The target is a bacterial 8-oxo-dGTP diphosphatase, an enzyme that breaks down an oxidized DNA building block. The site spans a largely hydrophobic stretch of strands and a neighbouring loop and helix.

Target sequence: MTGTTIKAPLAVCAAVIEKEGKVLLTQRPHGKQQGGFWEFPGGKIDPGESPHQSLKRELSEELAIEIEIDSLLETVYYHYDWGSVLIIAYLCRWTAGELAHIEVADHAWATPEQFSGYHILPADQPILDRLRSRYSEKSTKMNRKREKEMSQSTS

Starting nanobody: QVQLQESGGGVVGPGGSLRLACAFSGRTTDDLLMAWFRQTPGEERDFVAAILLSYGSTSYGDFVEGRFTITRDNAKNTVNLQMNFLKPEDTADYYCAAISVDPDVPVYLYWGQGTQVTVSS

Residues are numbered sequentially along each chain, without antibody numbering. All structures and binding effects here come from computation, not experiment. Each round edits the baseline, the best nanobody so far.

## Round 1: D102E

Q: The nanobody's D102, in CDR3, only grazes target P51 and Y90. What does D102E do?

A: The design is predicted to bind better and becomes the baseline. E102 grazes the same residues, so its own contacts don't explain the gain. Elsewhere, binder S57 picks up a hydrogen bond to target E74.

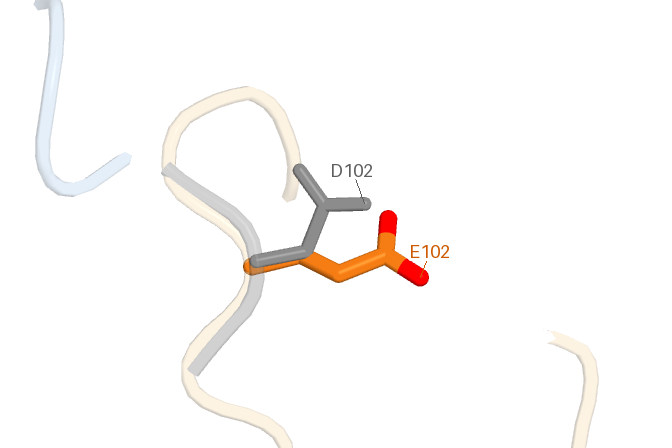
D102E, with the old side chain gray and the new one orange; target residues, blue in other close-ups, are too distant to draw. Here and below, any dashes link polar atoms that lie close in one sampled model; a bond that most other predictions lack is treated as absent in the text.

## Round 2: D104N and V107I

Q: In CDR3, D104 hydrogen-bonds to target H52 and V107 rests on target P51. What follows from D104N with V107I?

A: Predicted binding improves, and both edits carry forward. N104 keeps the hydrogen bond, while I107 packs against target I45, P51 and I88. Binder P103 loses its backbone bond to target S50. Isoleucine may fill the hydrophobic patch more fully, though neither edit is tested alone.

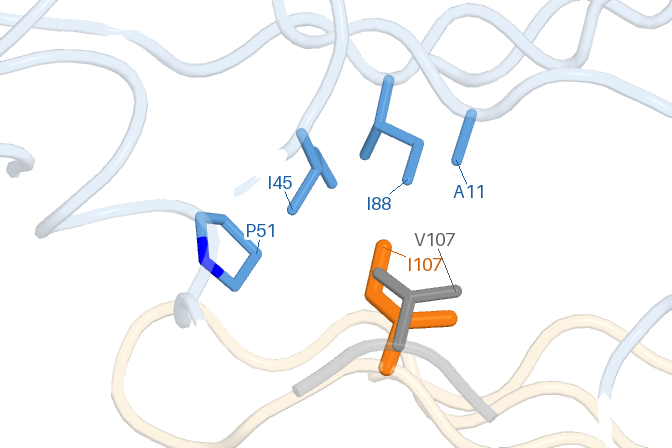
V107I beside target A11, I45, P51 and I88.

## Round 3: P103S and L109K

Q: CDR3's P103 lies against target I69 and Y90 and shares a backbone hydrogen bond with target H52. L109 brushes target T4. How do P103S and L109K fare?

A: The pair is predicted to bind far worse, with no reliable placement on the target. Losing proline's rigid, nonpolar ring could unsettle the loop, but the new lysine may also contribute.

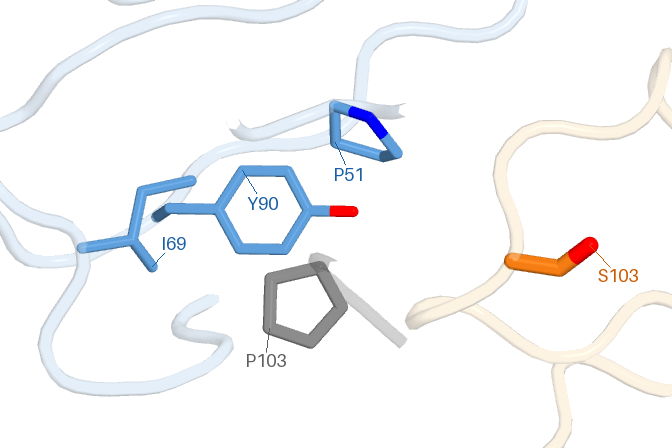
P103S, laid onto the earlier pose, with target P51, I69 and Y90.

## Round 4: L33E and V101F

Q: CDR1's L33 touches target L86. CDR3's V101 packs on target L72 and I88, its backbone bonding to Y90. What about L33E plus V101F?

A: Far worse binding is predicted. E33 hydrogen-bonds to target T75 and meets Y77, while F101 adds T75 and L86 to valine's contacts. Binder F37 trades target Y77 for P9. Despite the added contacts, a charge beside a greasy surface or an oversized ring may be costly.

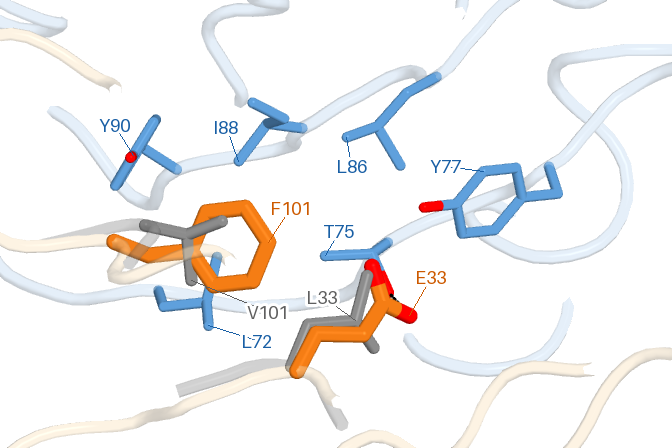
L33E and V101F among target L72, T75, Y77, L86, I88 and Y90.

## Round 5: S57G and S59Y

Q: In CDR2, S57 hydrogen-bonds to target E74, and S59 barely reaches target Y77. What happens with S57G and S59Y?

A: This variant is predicted to bind far worse. G57 has no lasting contact, and Y59 hydrogen-bonds to target E74 and the T75 backbone. The nanobody shifts, and its D31 and V101 leave target L72, perhaps to accommodate the tyrosine or because serine's bond is gone.

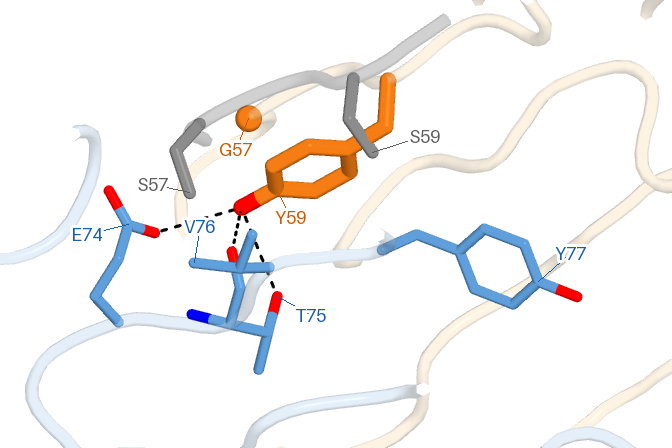
S57G and S59Y along target E74, T75, V76 and Y77.

## Round 6: S54L and L109V

Q: CDR2's S54 skims target L72, and CDR3's L109 skims target T4. How does S54L with L109V compare?

A: The result is predicted to bind better and is the new baseline. L54 packs on target L72, V109 makes no steady contact, and binder I99 leaves target L86. Leucine meeting leucine is a plausible source of the gain, though the edits aren't separated.

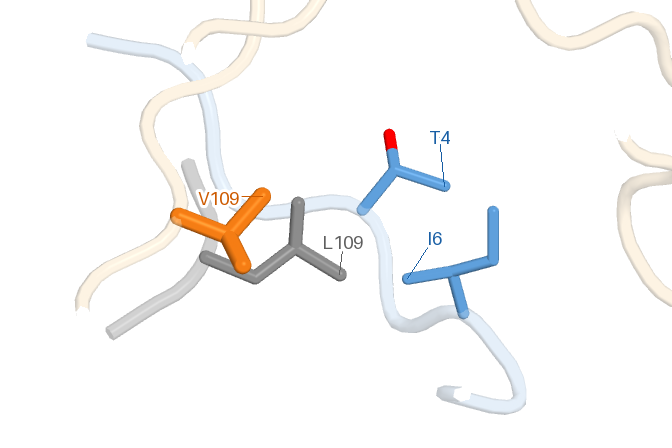
L109V near target T4 and I6.

## Round 7: L33K

Q: CDR1's L33 sits against target L86. What does L33K do on its own?

A: Predicted binding is far worse, and no dependable pose emerges. Together with the glutamate in round 4, this suggests that a charge suits this nonpolar spot poorly.

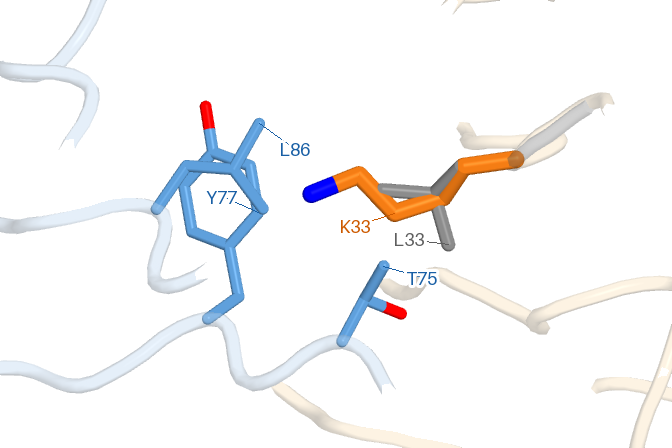
L33K, laid onto the earlier pose, with target T75, Y77 and L86.

## Round 8: L52Y and S59I

Q: CDR2's L52 covers target L72, E74 and T75. S59 now packs on target Y77 and hydrogen-bonds to its backbone. Where do L52Y and S59I lead?

A: They are predicted to bind far worse. Y52 keeps only target L72, and I59 touches T75 instead of Y77. Binder S57 also loses its bond to target E74. Isoleucine cannot replace serine's hydroxyl, and tyrosine may fit the strand poorly.

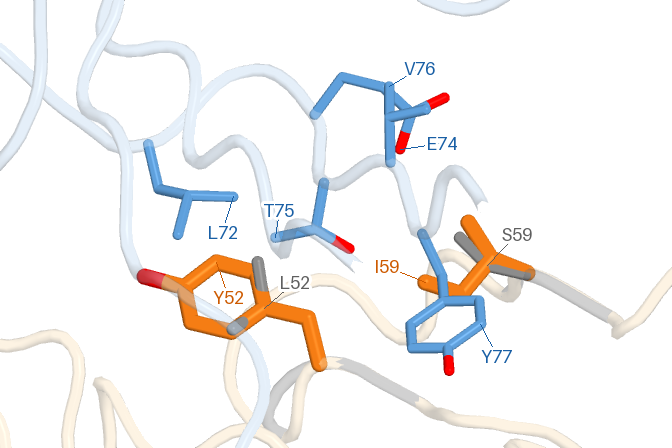
L52Y and S59I, with the old binder laid onto the new pose, beside target L72 and E74 through Y77.

## Round 9: V105T and I107A

Q: In CDR3, V105 grazes target S50 and P51, while I107 contacts target I45, P51 and I88. What comes of V105T and I107A?

A: The prediction is far worse binding. T105 sits much as valine does, but A107 merely brushes target E49. The vacated hydrophobic patch is the likelier cause.

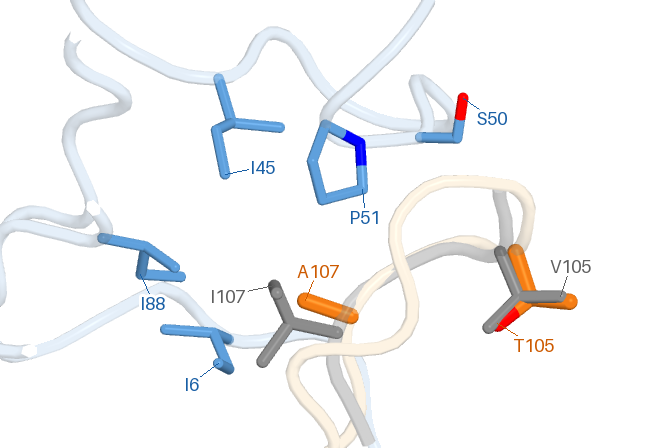
V105T and I107A with target I6, I45, S50, P51 and I88.

## Round 10: N104Y

Q: CDR3's N104 hydrogen-bonds to target H52. What does N104Y change?

A: Predicted binding is about the same, so the baseline stays. Y104 packs against target H52 and hydrogen-bonds to the I69 backbone, apparently an even exchange.

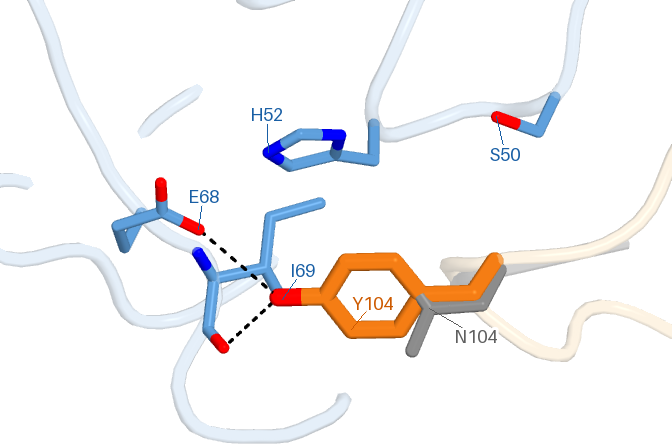
N104Y near target S50, H52, E68 and I69.

## Round 11: V101M

Q: CDR3's V101 nestles against target L72 and I88, with a backbone bond to Y90. How does V101M do?

A: It is predicted to bind worse. M101 keeps target I88 and the backbone bond but swaps L72 for T75. Considering the phenylalanine in round 4 too, compact valine seems to fit better than larger side chains.

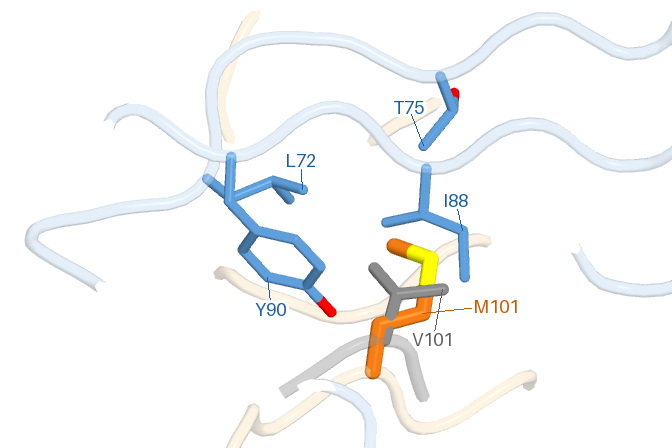
V101M with target L72, T75, I88 and Y90.

## Round 12: D31N and N104I

Q: CDR1's D31 leans on target L72, and CDR3's N104 bonds to target H52. What about D31N with N104I?

A: The pair is predicted to bind about as well as the baseline, which stands. N31 still touches target L72, I104 only grazes S50 and H52, and binder S57 gains a bond to target R130. The side-chain bond to H52 looks dispensable.

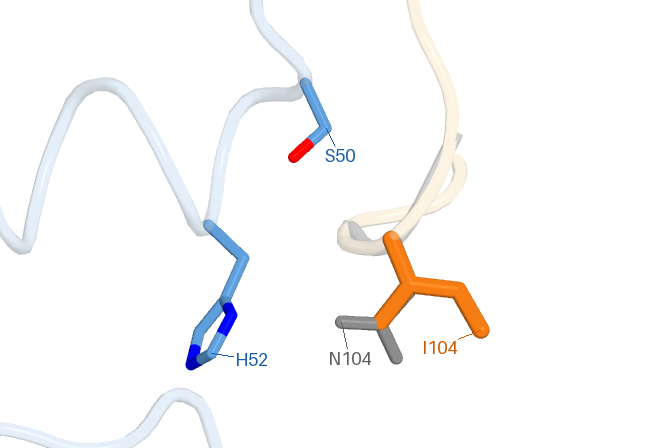
N104I beside target S50 and H52.

## Round 13: L52Y and N104T

Q: Binder L52 spans target L72, E74 and T75, and binder N104 bonds to target H52. How does L52Y fare alongside N104T?

A: Far worse binding is predicted. Y52 again retains only target L72, which binder D31 leaves, and T104 just brushes target S50. Since position 104 tolerates other edits and round 8 shares L52Y, the tyrosine is the stronger suspect.

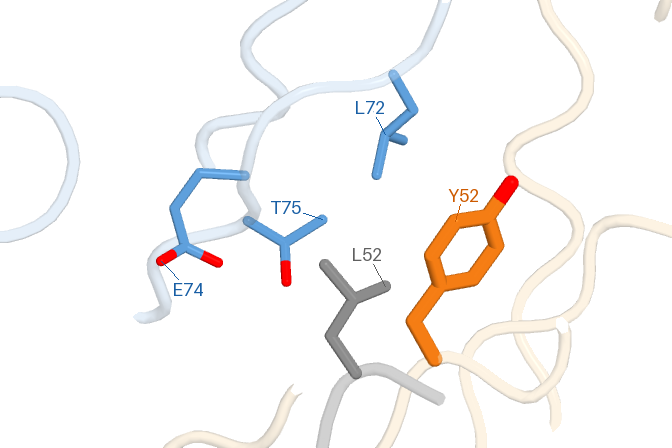
L52Y against target L72, E74 and T75.

## Round 14: L33I and S59D

Q: Binder L33 contacts target L86, and binder S59 bonds to the target's Y77 backbone. What do L33I and S59D bring?

A: There is little predicted change, and neither edit is kept. I33 packs on target T75 and L86, while D59 touches V76 and Y77 and preserves the backbone bond. Binder Y55 loses target L73. Both edits retain their position's main interaction, which may explain the tolerance.

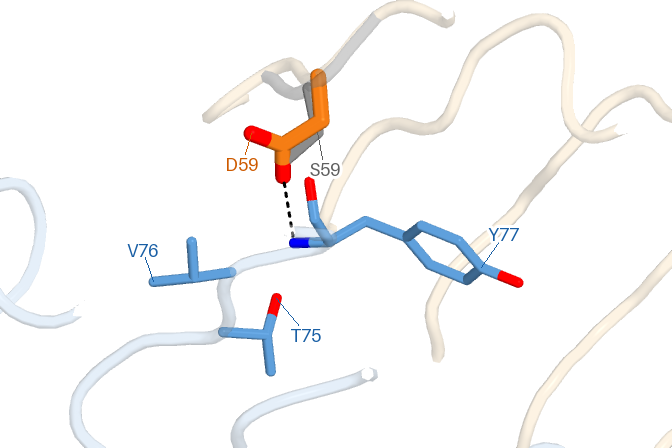
S59D beside target T75, V76 and Y77.

## Round 15: P106V

Q: CDR3's P106 lightly touches target G48, E49 and S50. What is the effect of P106V?

A: The nanobody is predicted to bind worse, although V106 packs on target G48. The contacts don't explain this; proline may help hold the loop's shape.

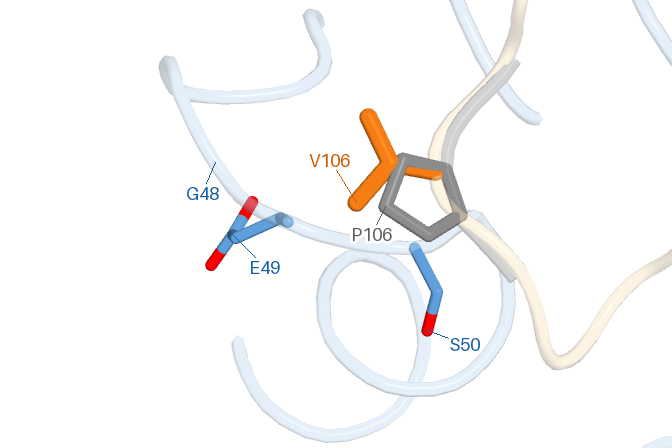
P106V near target G48, E49 and S50.

## Round 16: L54I and Y55T

Q: In CDR2, L54 rests on target L72, and Y55 on target L73 and R130. What happens with L54I and Y55T?

A: Predicted binding is worse. I54 barely meets target L72, and T55 only skims L73 and E74. Both side chains seem to lack the reach for close packing.

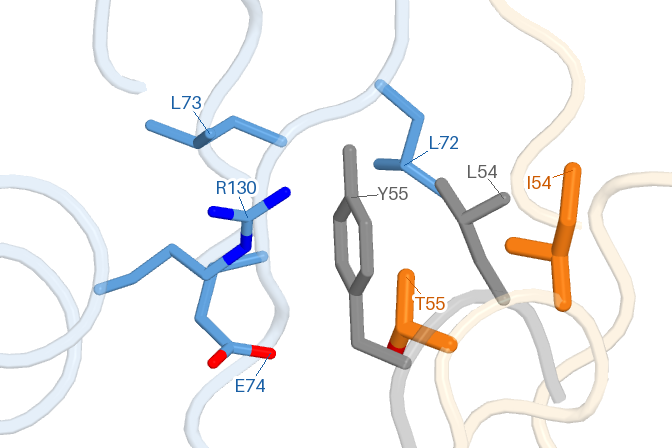
L54I and Y55T with target L72, L73, E74 and R130.

## Round 17: Y55Q and E102W

Q: Binder Y55 lies against target L73 and R130, while binder E102 grazes target P51 and Y90. How do Y55Q and E102W turn out?

A: Together they are predicted to bind far worse. Q55 trades ring packing for a hydrogen bond to the target's L72 backbone, and W102 hardly touches P51. Binder D31 and L52 lose target L72 and T75, respectively. Losing the tyrosine may hurt, as in round 16, but so may tryptophan's bulk.

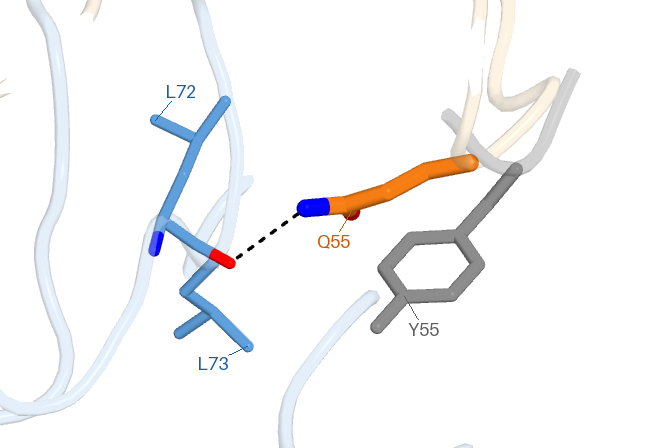
Y55Q, with the old binder laid onto the new pose, beside target L72 and L73.

## Round 18: I107W

Q: CDR3's I107 packs against target I45, P51 and I88. What does I107W do?

A: This design is predicted to bind worse. W107 touches target A11 and I45 and forms a backbone bond with E49, but gives up P51 and I88. With alanine apparently too small and tryptophan too large, the patch seems to prefer an intermediate size.

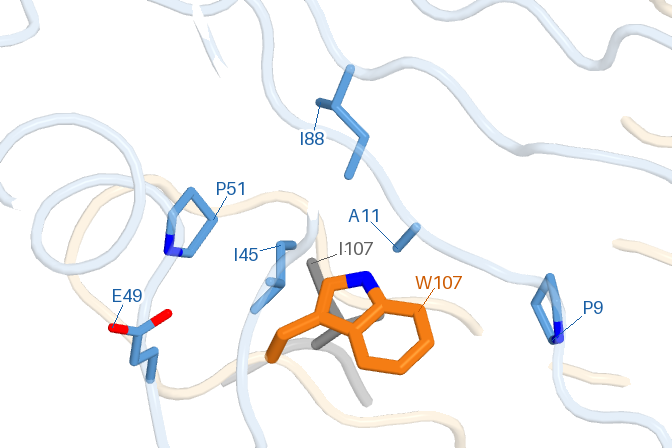
I107W among target P9, A11, I45, E49, P51 and I88.

## What this target wants

The best design comes from round 6 and carries S54L, D102E, D104N, V107I and L109V. It has a confidently modelled interface and is predicted to bind far better than the start.

Final nanobody: QVQLQESGGGVVGPGGSLRLACAFSGRTTDDLLMAWFRQTPGEERDFVAAILLLYGSTSYGDFVEGRFTITRDNAKNTVNLQMNFLKPEDTADYYCAAISVEPNVPIYVYWGQGTQVTVSS

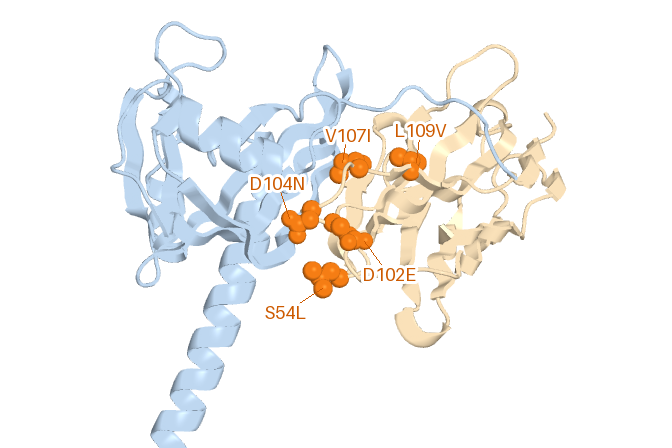
The final complex, with the target pale blue, the nanobody pale orange and the changed side chains as orange spheres.

The predictions favor modest hydrophobic side chains that match the surface. In CDR3, that means valine at 101 against target L72 and I88, and isoleucine at 107 against target I45, P51 and I88. Prolines at 103 and 106 look worth keeping, as does glutamate at 102, while 104 is fairly tolerant.

Along the target's strands, they favor leucine or isoleucine at binder position 33, leucines at 52 and 54, and tyrosine at 55. Small polar residues at 57 and 59 supply hydrogen bonds to target E74 and the Y77 backbone. Framework contacts with target Y77 and I6 complete the interface but go untested.

The models disfavor charge at binder position 33, larger side chains at 52 and 101, and very small or very large ones at 107, though several of these lessons rest on paired edits. Added contacts alone do not ensure better predicted binding.